# Substitutions in a minibinder against a DUF3617 family protein

The target was a DUF3617 family protein from Sphingomonadales.

Target sequence: MAAAVAGTLLLAPAAAQSPSMAMLGTLQTGQWDIRYREGSAATRLCVRTGREFIQLKHGGAGACSRFVVEDAPGMVTVQYTCRGNGYGRTSIRRETPALVQIESQGIADGQPFALTAEARRTGACR

Starting binder sequence: MKIEKIKNFLKKLKAEGMKAILFETPDGTKVAEIEIPGKKIKNKKEIKKEVEKLVDEIVKATGLKVKKVYLIPQGKDKKGKTKKYFLFVEFED

The predicted pose of the binder on its target:
């Protein structure tokens, strides 16, 4: 392995277990509107666990591995990697149980991306 | 040997206000991801110099050959300046 010291090189070989990312569980369930700072068209998302915000660029197919970088009451940061489709790092900051700020950047479909978004709960799904 | 070089590199980055993680994609590509605060960078020339320095250092610490380098600006502060940069260095097998 190119990393001469496996667990030590990564500096975080032991991942925290459940309940990891507890802050996401405090977010209200329902339909959320997502507005992007770079001017992309707003999107909608049905939120059940809060983990739906992690892969806005790569979608929610669940084909990606996740590593929690920061796990605090007001902020969660997750590194994710997708088979054959790049990787990203997403930070989710809770302002209220119905309002979050999202920053995500990485590589998708071989192209660099960065997004900053505000997501707000607007009602029940559908 | 390389362990001590990697430890020293990470310690140096932390002292300069930068964070790094090393990870591997499911396809086996090794990646270094370095977060660079925008406040460290005065202009485009300085970001270019910082990137070249960091790539040289991570290559020395890991012994790996570079395949691709990406620099991604993220966010804007109140004055419209970039808040941080993410440097991704993908290595050859």
């Amino acid at each position: 392995m190119a990393a001469a010291v496996a667990g030590t090189l990564l500096l975080a070989p032991a991942a925290a277990q459940s309940p990891s990312m507890a802050m996401l569980g405090t977010l209200q369930t329902g339909q959320w509107d997502i507005r992007y700072r770079e001017g992309s068209a707003a999107t909608r998302l049905c939120v059940r666990t809060g983990r739906e915000f992690i892969q806005l660029k790569h979608g929610g197919a669940g084909a990606c591995s996740r590593f929690v970088v920061e796990d605090a009451p007001g902020m969660v940061t997750v590194q994710y990697t997708c088979r054959g489709n790049g990787y990203g790092r997403t930070s989710i900051r809770r302002e209220t149980p119905a309002l979050v700020q999202i920053e995500s950047q990485g590589i998708a479909d071989g192209q660099p991306f960065a997004l900053t978004a505000e997501a707000r709960r607007t009602g029940a799904c559908r | 040997m390389k362990i001590e070089k990697i430890k020293n590199f990470l310690k140096k980055l932390k002292a300069e206000g930068m964070k790094a993680i090393l990870f591997e994609t499911p396809d086996g590509t090794k990646v270094a991801e370095i977060e660079i605060p925008g406040k460290k960078i005065k202009n485009k020339k300085e970001i270019k110099k910082e990137v070249e320095k960091l790539v040289d250092e991570i290559v020395k610490a890991t012994g790996l050959k570079v395949k691709k380098v990406y620099l991604i600006p993220q966010g804007k502060d109140k004055k419209g300046k970039t808040k941080k940069y993410f440097l991704f260095v993908e290595f050859e097998d």

Nothing here was measured; every structure and every effect on binding was a computed prediction.

## Round 1: L64->Y + E90->K

Applied to the starting binder, which served as the reference, L64->Y + E90->K was predicted to be detrimental to binding. Binder E90, on strand 4, had packed against target Y87 and formed a hydrogen bond with it. Lysine, which cannot accept a hydrogen bond as a carboxylate does, lay against target I107 instead, and the binder shifted on the target. Binder loop position 64 made no steady contact in either form, so E90->K was the likelier cause. The pair was dropped.

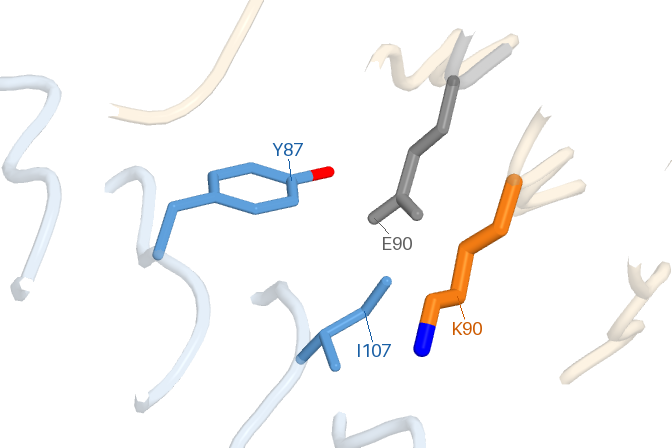
E90->K is shown with the old side chain in gray, the new one in orange, and target Y87 and I107 in blue. Only one of the repeated predictions is pictured each time, with dashes for its possible hydrogen bonds; some don't hold up in repeat predictions, and the text doesn't count them.

## Round 2: E24->Q

All told, the E24->Q variant was predicted to bind about as well as the reference. Both side chains at this strand 1 position only grazed target T81, which suggested that the charge mattered little. The reference stood.

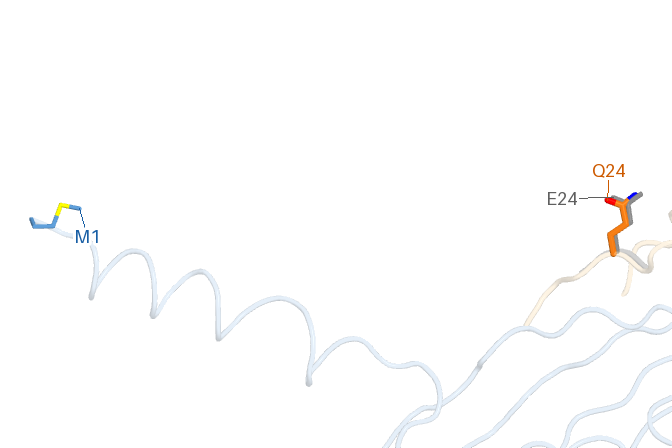
E24->Q is shown with target M1.

## Round 3: D27->E + I72->V

The predictions made D27->E + I72->V a winner for binding. In the binder loop, the longer glutamate kept the hydrogen bond to the backbone of target G84 and added packing against target R83, a residue of opposite charge. On strand 3, binder I72 had rested on target G106 and P112, whereas the smaller valine only brushed that region. The added reach at position 27 was a plausible explanation, but neither substitution was tested alone. The variant became the reference.

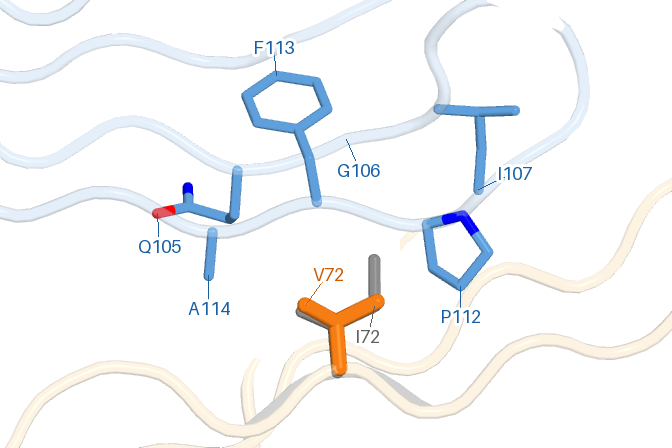
I72->V is shown with target Q105, G106, I107, P112, F113 and A114.

## Round 4: I21->F

In this binder, I21->F was predicted to be beneficial for binding. The strand 1 isoleucine had packed against target Q79; phenylalanine lay against target R89, whose flat, positive guanidinium group can suit an aromatic ring. The backbone of binder L22 gained a hydrogen bond to target Q79, while binder F23 and V72 gained packing on target G88 and P112, respectively. These gains apparently outweighed contacts lost by binder T25 and E33, and F21 was carried forward.

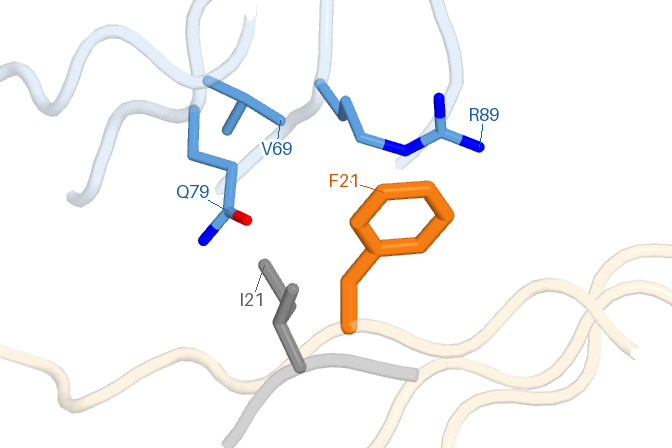
I21->F is shown with target V69, Q79 and R89.

## Round 5: E33->L + Y70->R + F88->R

Overall, the E33->L + Y70->R + F88->R variant was predicted to bind far more weakly. In the reference, binder E33 on strand 2 formed a salt bridge with target R89. Binder Y70 on strand 3 covered target I107 and P112, and binder F88 on strand 4 covered target Y87, Q105 and G106.

The variant could not be placed reliably on the target, so its contacts were unknown. Removing a salt bridge while putting charges on a largely uncharged patch probably did the damage, although the share of each substitution was unresolved. None was kept.

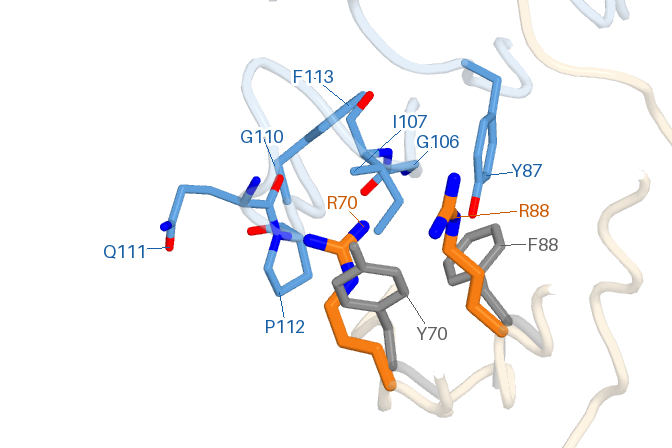
F88->R and Y70->R, laid onto the earlier design's pose, are shown with target Y87, G106, I107 and G110 through F113.

## Round 6: P26->Y

The computed verdict on P26->Y was neutral for binding. The loop proline had packed against target T81, C82 and R83. Tyrosine kept these partners, reached target A63 and C64, and formed a hydrogen bond from its backbone to target T81. However, binder L22 lost its hydrogen bond and binder F23 lost some packing, which may have offset the gains. The reference was unchanged.

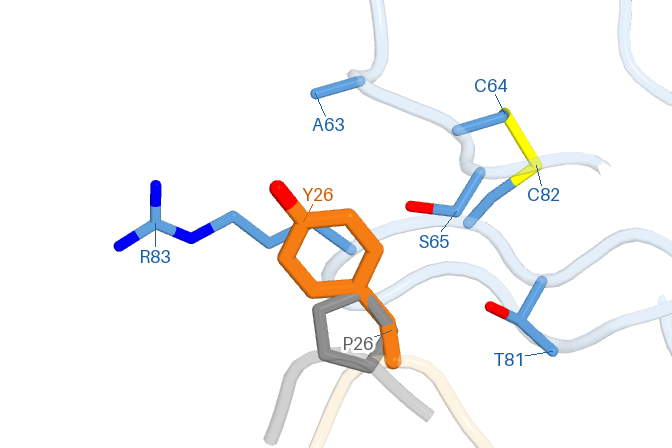
P26->Y is shown with target A63, C64, S65, T81, C82 and R83.

## Round 7: F23->T + K84->R

Applied to the reference, F23->T + K84->R was predicted to harm binding. Binder F23, on strand 1, had spanned target Q79, T81, Y87 and G88, but the small threonine reached only Y87. On strand 4, binder R84 preserved the salt bridge to target E103; elsewhere, binder E35 lost its bridge to target R89. Removal of the broad ring seemed the likelier cause, and the pair was discarded.

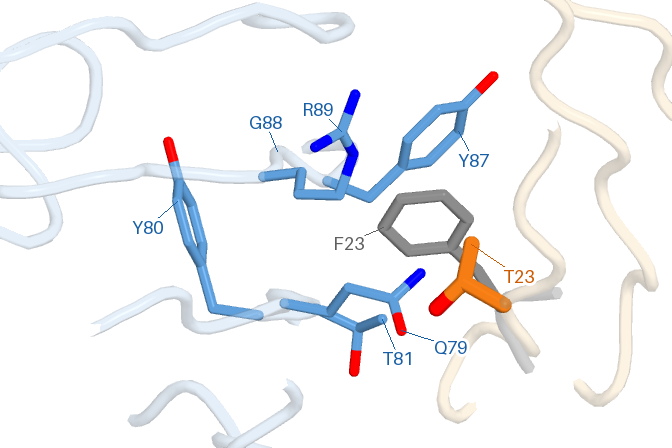
F23->T is shown with target Q79, Y80, T81, Y87, G88 and R89.

## Round 8: P26->Y + P73->S + Q74->K

All told, the P26->Y + P73->S + Q74->K variant was predicted to bind more strongly. On strand 3, binder Q74 had packed against target A114. Lysine kept that contact, added target L115 and formed a salt bridge with target E103, while binder K84 lost its own bridge to that residue. Binder Y26 again reached target A63 and C64, and position 73 only skimmed target A114 in either form.

Because P26->Y alone had been neutral, the strand 3 substitutions probably contributed, with lysine's long chain and charged tip suiting a partly nonpolar, partly acidic site. All three entered the reference.

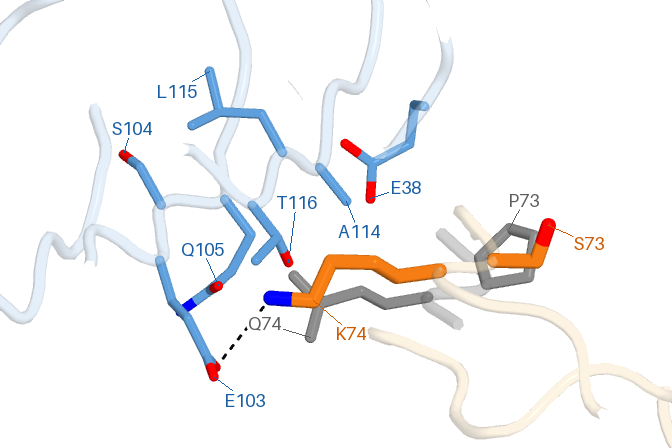
Q74->K and P73->S are shown with target E38, E103 through Q105, and A114 through T116.

## Round 9: I3->L + F9->L + V72->T

The predictions rated I3->L + F9->L + V72->T neutral for binding. Binder positions 3 and 9, in helix 1, had no steady target contact before or after. Binder V72 had packed against target P112, F113 and A114, and the similarly shaped threonine retained the first two. The reference stood.

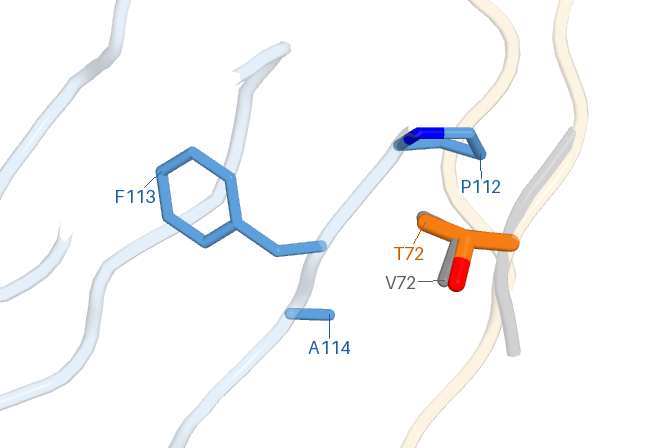
V72->T is shown with target P112, F113 and A114.

## Round 10: I47->L

In this binder, I47->L was predicted to be neutral for binding. Neither isomer at this helix 2 position engaged the target. Binder K74 gained a hydrogen bond to target Q105 without evident benefit, and I47 was retained.

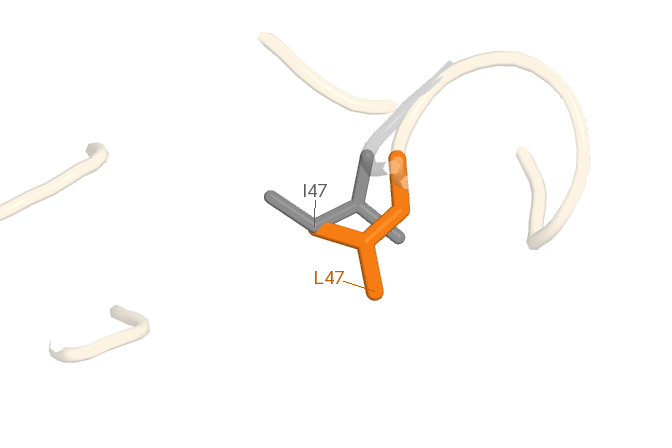
I47->L is shown with no target residue close enough to draw.

## Round 11: A20->S + K40->L

On balance, the A20->S + K40->L variant was expected to bind much like the reference. Binder position 20 on strand 1 became more polar and loop position 40 lost its charge, but neither had a lasting target contact in either form. The pair was set aside.

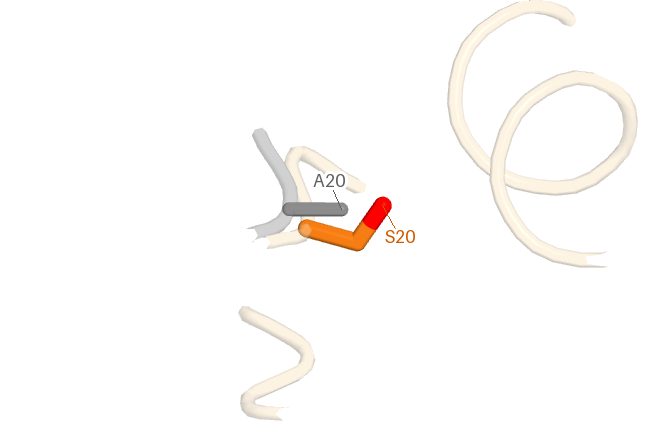
A20->S is shown with no target residue near enough to include.

## Round 12: T25->N + Y26->T + F86->Q

The predictions made T25->N + Y26->T + F86->Q a loser for binding by a wide margin. Binder position 25, on strand 1, traded target Y87 for T81. Threonine at binder position 26 gave up the broad tyrosine footprint and only grazed target T81 and R83. On strand 4, binder Q86 kept target Q105 but lost A114.

Replacing two aromatic rings with smaller polar groups probably removed too much packing, despite new contacts by binder K74. No single substitution could be blamed, and none was kept.

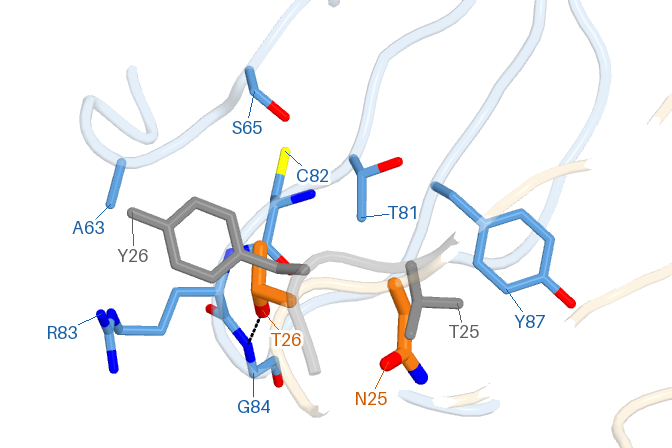
Y26->T and T25->N are shown with target A63, S65, T81 through G84, and Y87.

## Round 13: V72->T

Applied alone, V72->T was predicted to be neutral for binding. Threonine again held target P112 and F113 while releasing A114, and binder E33 lost a hydrogen bond to target Q105. A hydroxyl in place of a methyl group thus appeared tolerable here, but the reference kept valine.

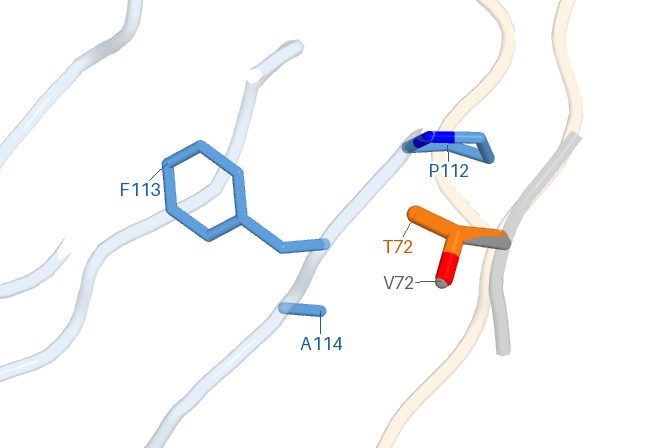
V72->T is shown beside target P112, F113 and A114.

## Round 14: I6->V

All told, the I6->V variant was predicted to bind about the same. Shortening this helix 1 side chain neither removed nor created a steady target contact, and the substitution was not adopted.

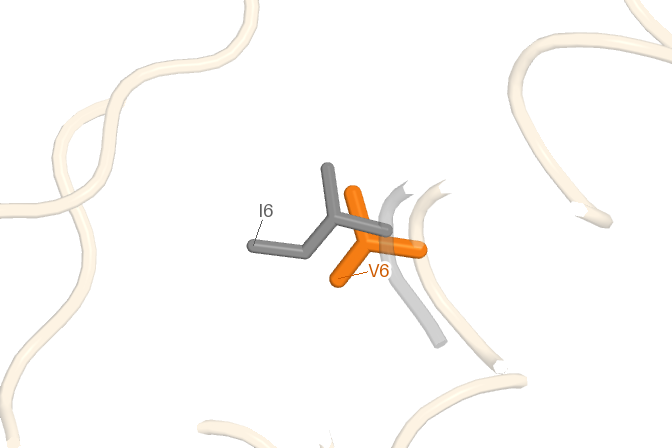
I6->V is shown with no target residue within drawing range.

## Round 15: E35->L + E90->K

The computed verdict on E35->L + E90->K was a loss for binding. Binder position 35, on strand 2, had no steady contact in the reference or the variant. Binder K90 gave up the hydrogen bond and packing with target Y87 and merely brushed target N85, while binder E33 and F86 lost contact with target Q105 and A114, respectively. Together with round 1, this pointed to the value of binder E90, although its replacement was never isolated. The reference stood.

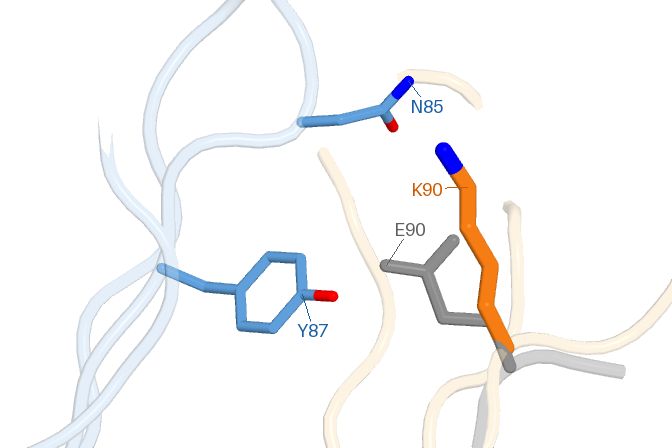
E90->K is shown with target N85 and Y87.

## Round 16: K40->L + V72->T

Applied to the reference, K40->L + V72->T was predicted to have little effect on binding. Binder loop position 40 still made no steady contact, and binder T72 again lost only target A114. Binder K84 regained its salt bridge to target E103 to no apparent advantage, and neither substitution was kept.

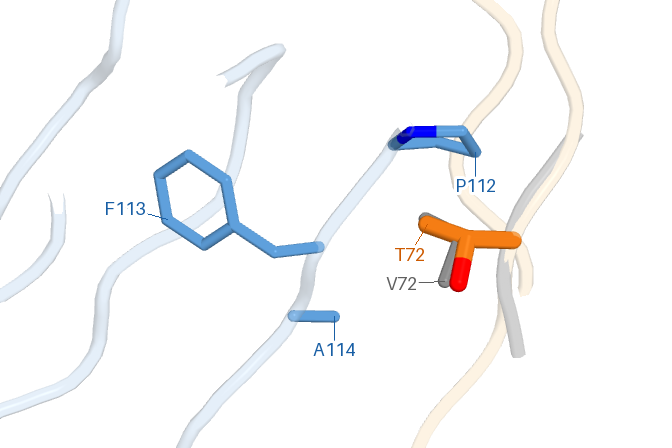
V72->T is shown near target P112, F113 and A114.

## Round 17: A15->K + V72->T

Overall, the A15->K + V72->T variant was expected to bind about as well as the reference. The new lysine in helix 1 found no steady partner on the target, and the threonine rested on target P112 and F113 as before. The reference was unchanged.

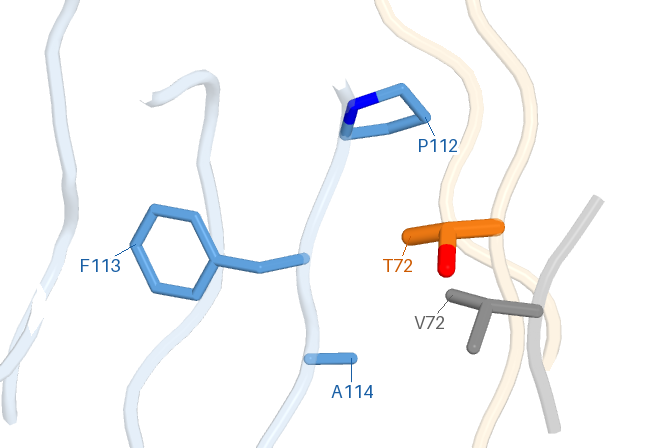
V72->T is shown alongside target P112, F113 and A114.

## Round 18: F21->E + F23->I + K74->L

The predictions rated F21->E + F23->I + K74->L neutral for binding. Binder E21 still packed against target R89, now with a complementary charge, while binder I23 kept target Y87 but lost Q79. Binder L74 gave up the salt bridge but packed against target E38, E103, A114 and L115, and binder K84 took over the bridge to target E103. Such compensation may have explained the tolerance, though gains and losses could also have cancelled. The variant was not adopted.

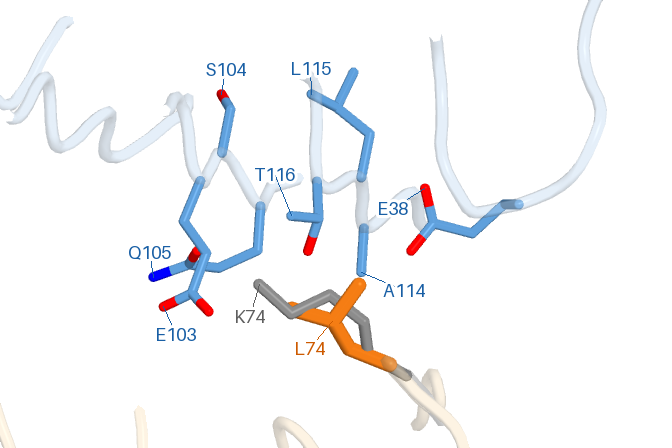
K74->L is shown with target E38, E103 through Q105, and A114 through T116.

## Round 19: I3->L + V72->T

In this binder, I3->L + V72->T was predicted to be neutral for binding. Position 3 in helix 1 remained without a steady contact, and binder T72 kept target P112 and F113 but not A114. The reference stood.

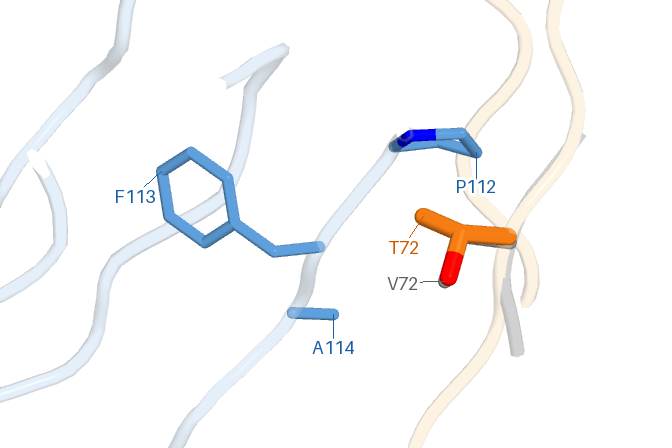
V72->T is shown with target P112, F113 and A114.

## The resulting design: I21->F + P26->Y + D27->E + I72->V + P73->S + Q74->K

The best design was the reference established in round 8. It was predicted to bind far better than the starting binder, with a confidently modelled interface.

Final binder sequence: MKIEKIKNFLKKLKAEGMKAFLFETYEGTKVAEIEIPGKKIKNKKEIKKEVEKLVDEIVKATGLKVKKVYLVSKGKDKKGKTKKYFLFVEFED

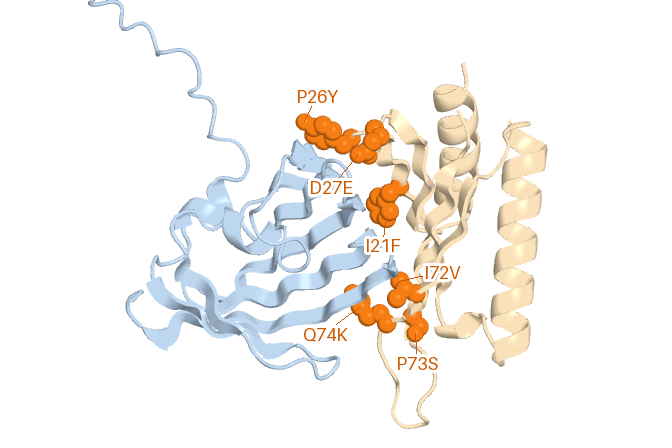
The whole final complex is shown with the target in pale blue, the binder in pale orange, and side chains that differ from the start as orange spheres.

## What the predictions favored

The predictions favored a binder sheet that covered the target's strands with broad, often aromatic side chains. Binder F21 met target R89, and binder F23, T25, V31 and F88 gathered around target Y87. Binder Y70 covered target I107 and P112, while binder F86 covered target Q105 and A114. In the loop, binder Y26 spread across target A63, C64 and T81 through R83. Of the retained substitutions, only I21->F showed a predicted benefit alone.

Complementary polar groups completed the favored interface: binder E27 with the backbone of target G84, binder E33 with target R89 and Q105, and binder E90 with target Y87. Target E103 was served by a lysine at binder position 74 or 84. Binder position 72 accepted a small branched side chain, either valine or threonine.

The predictions disfavored combinations that put lysine at binder position 90, removed the acid at 33 while placing arginines at 70 and 88, or exchanged the rings at 23, 26 and 86 for smaller polar side chains. Substitutions confined to positions without steady target contacts offered no predicted gain.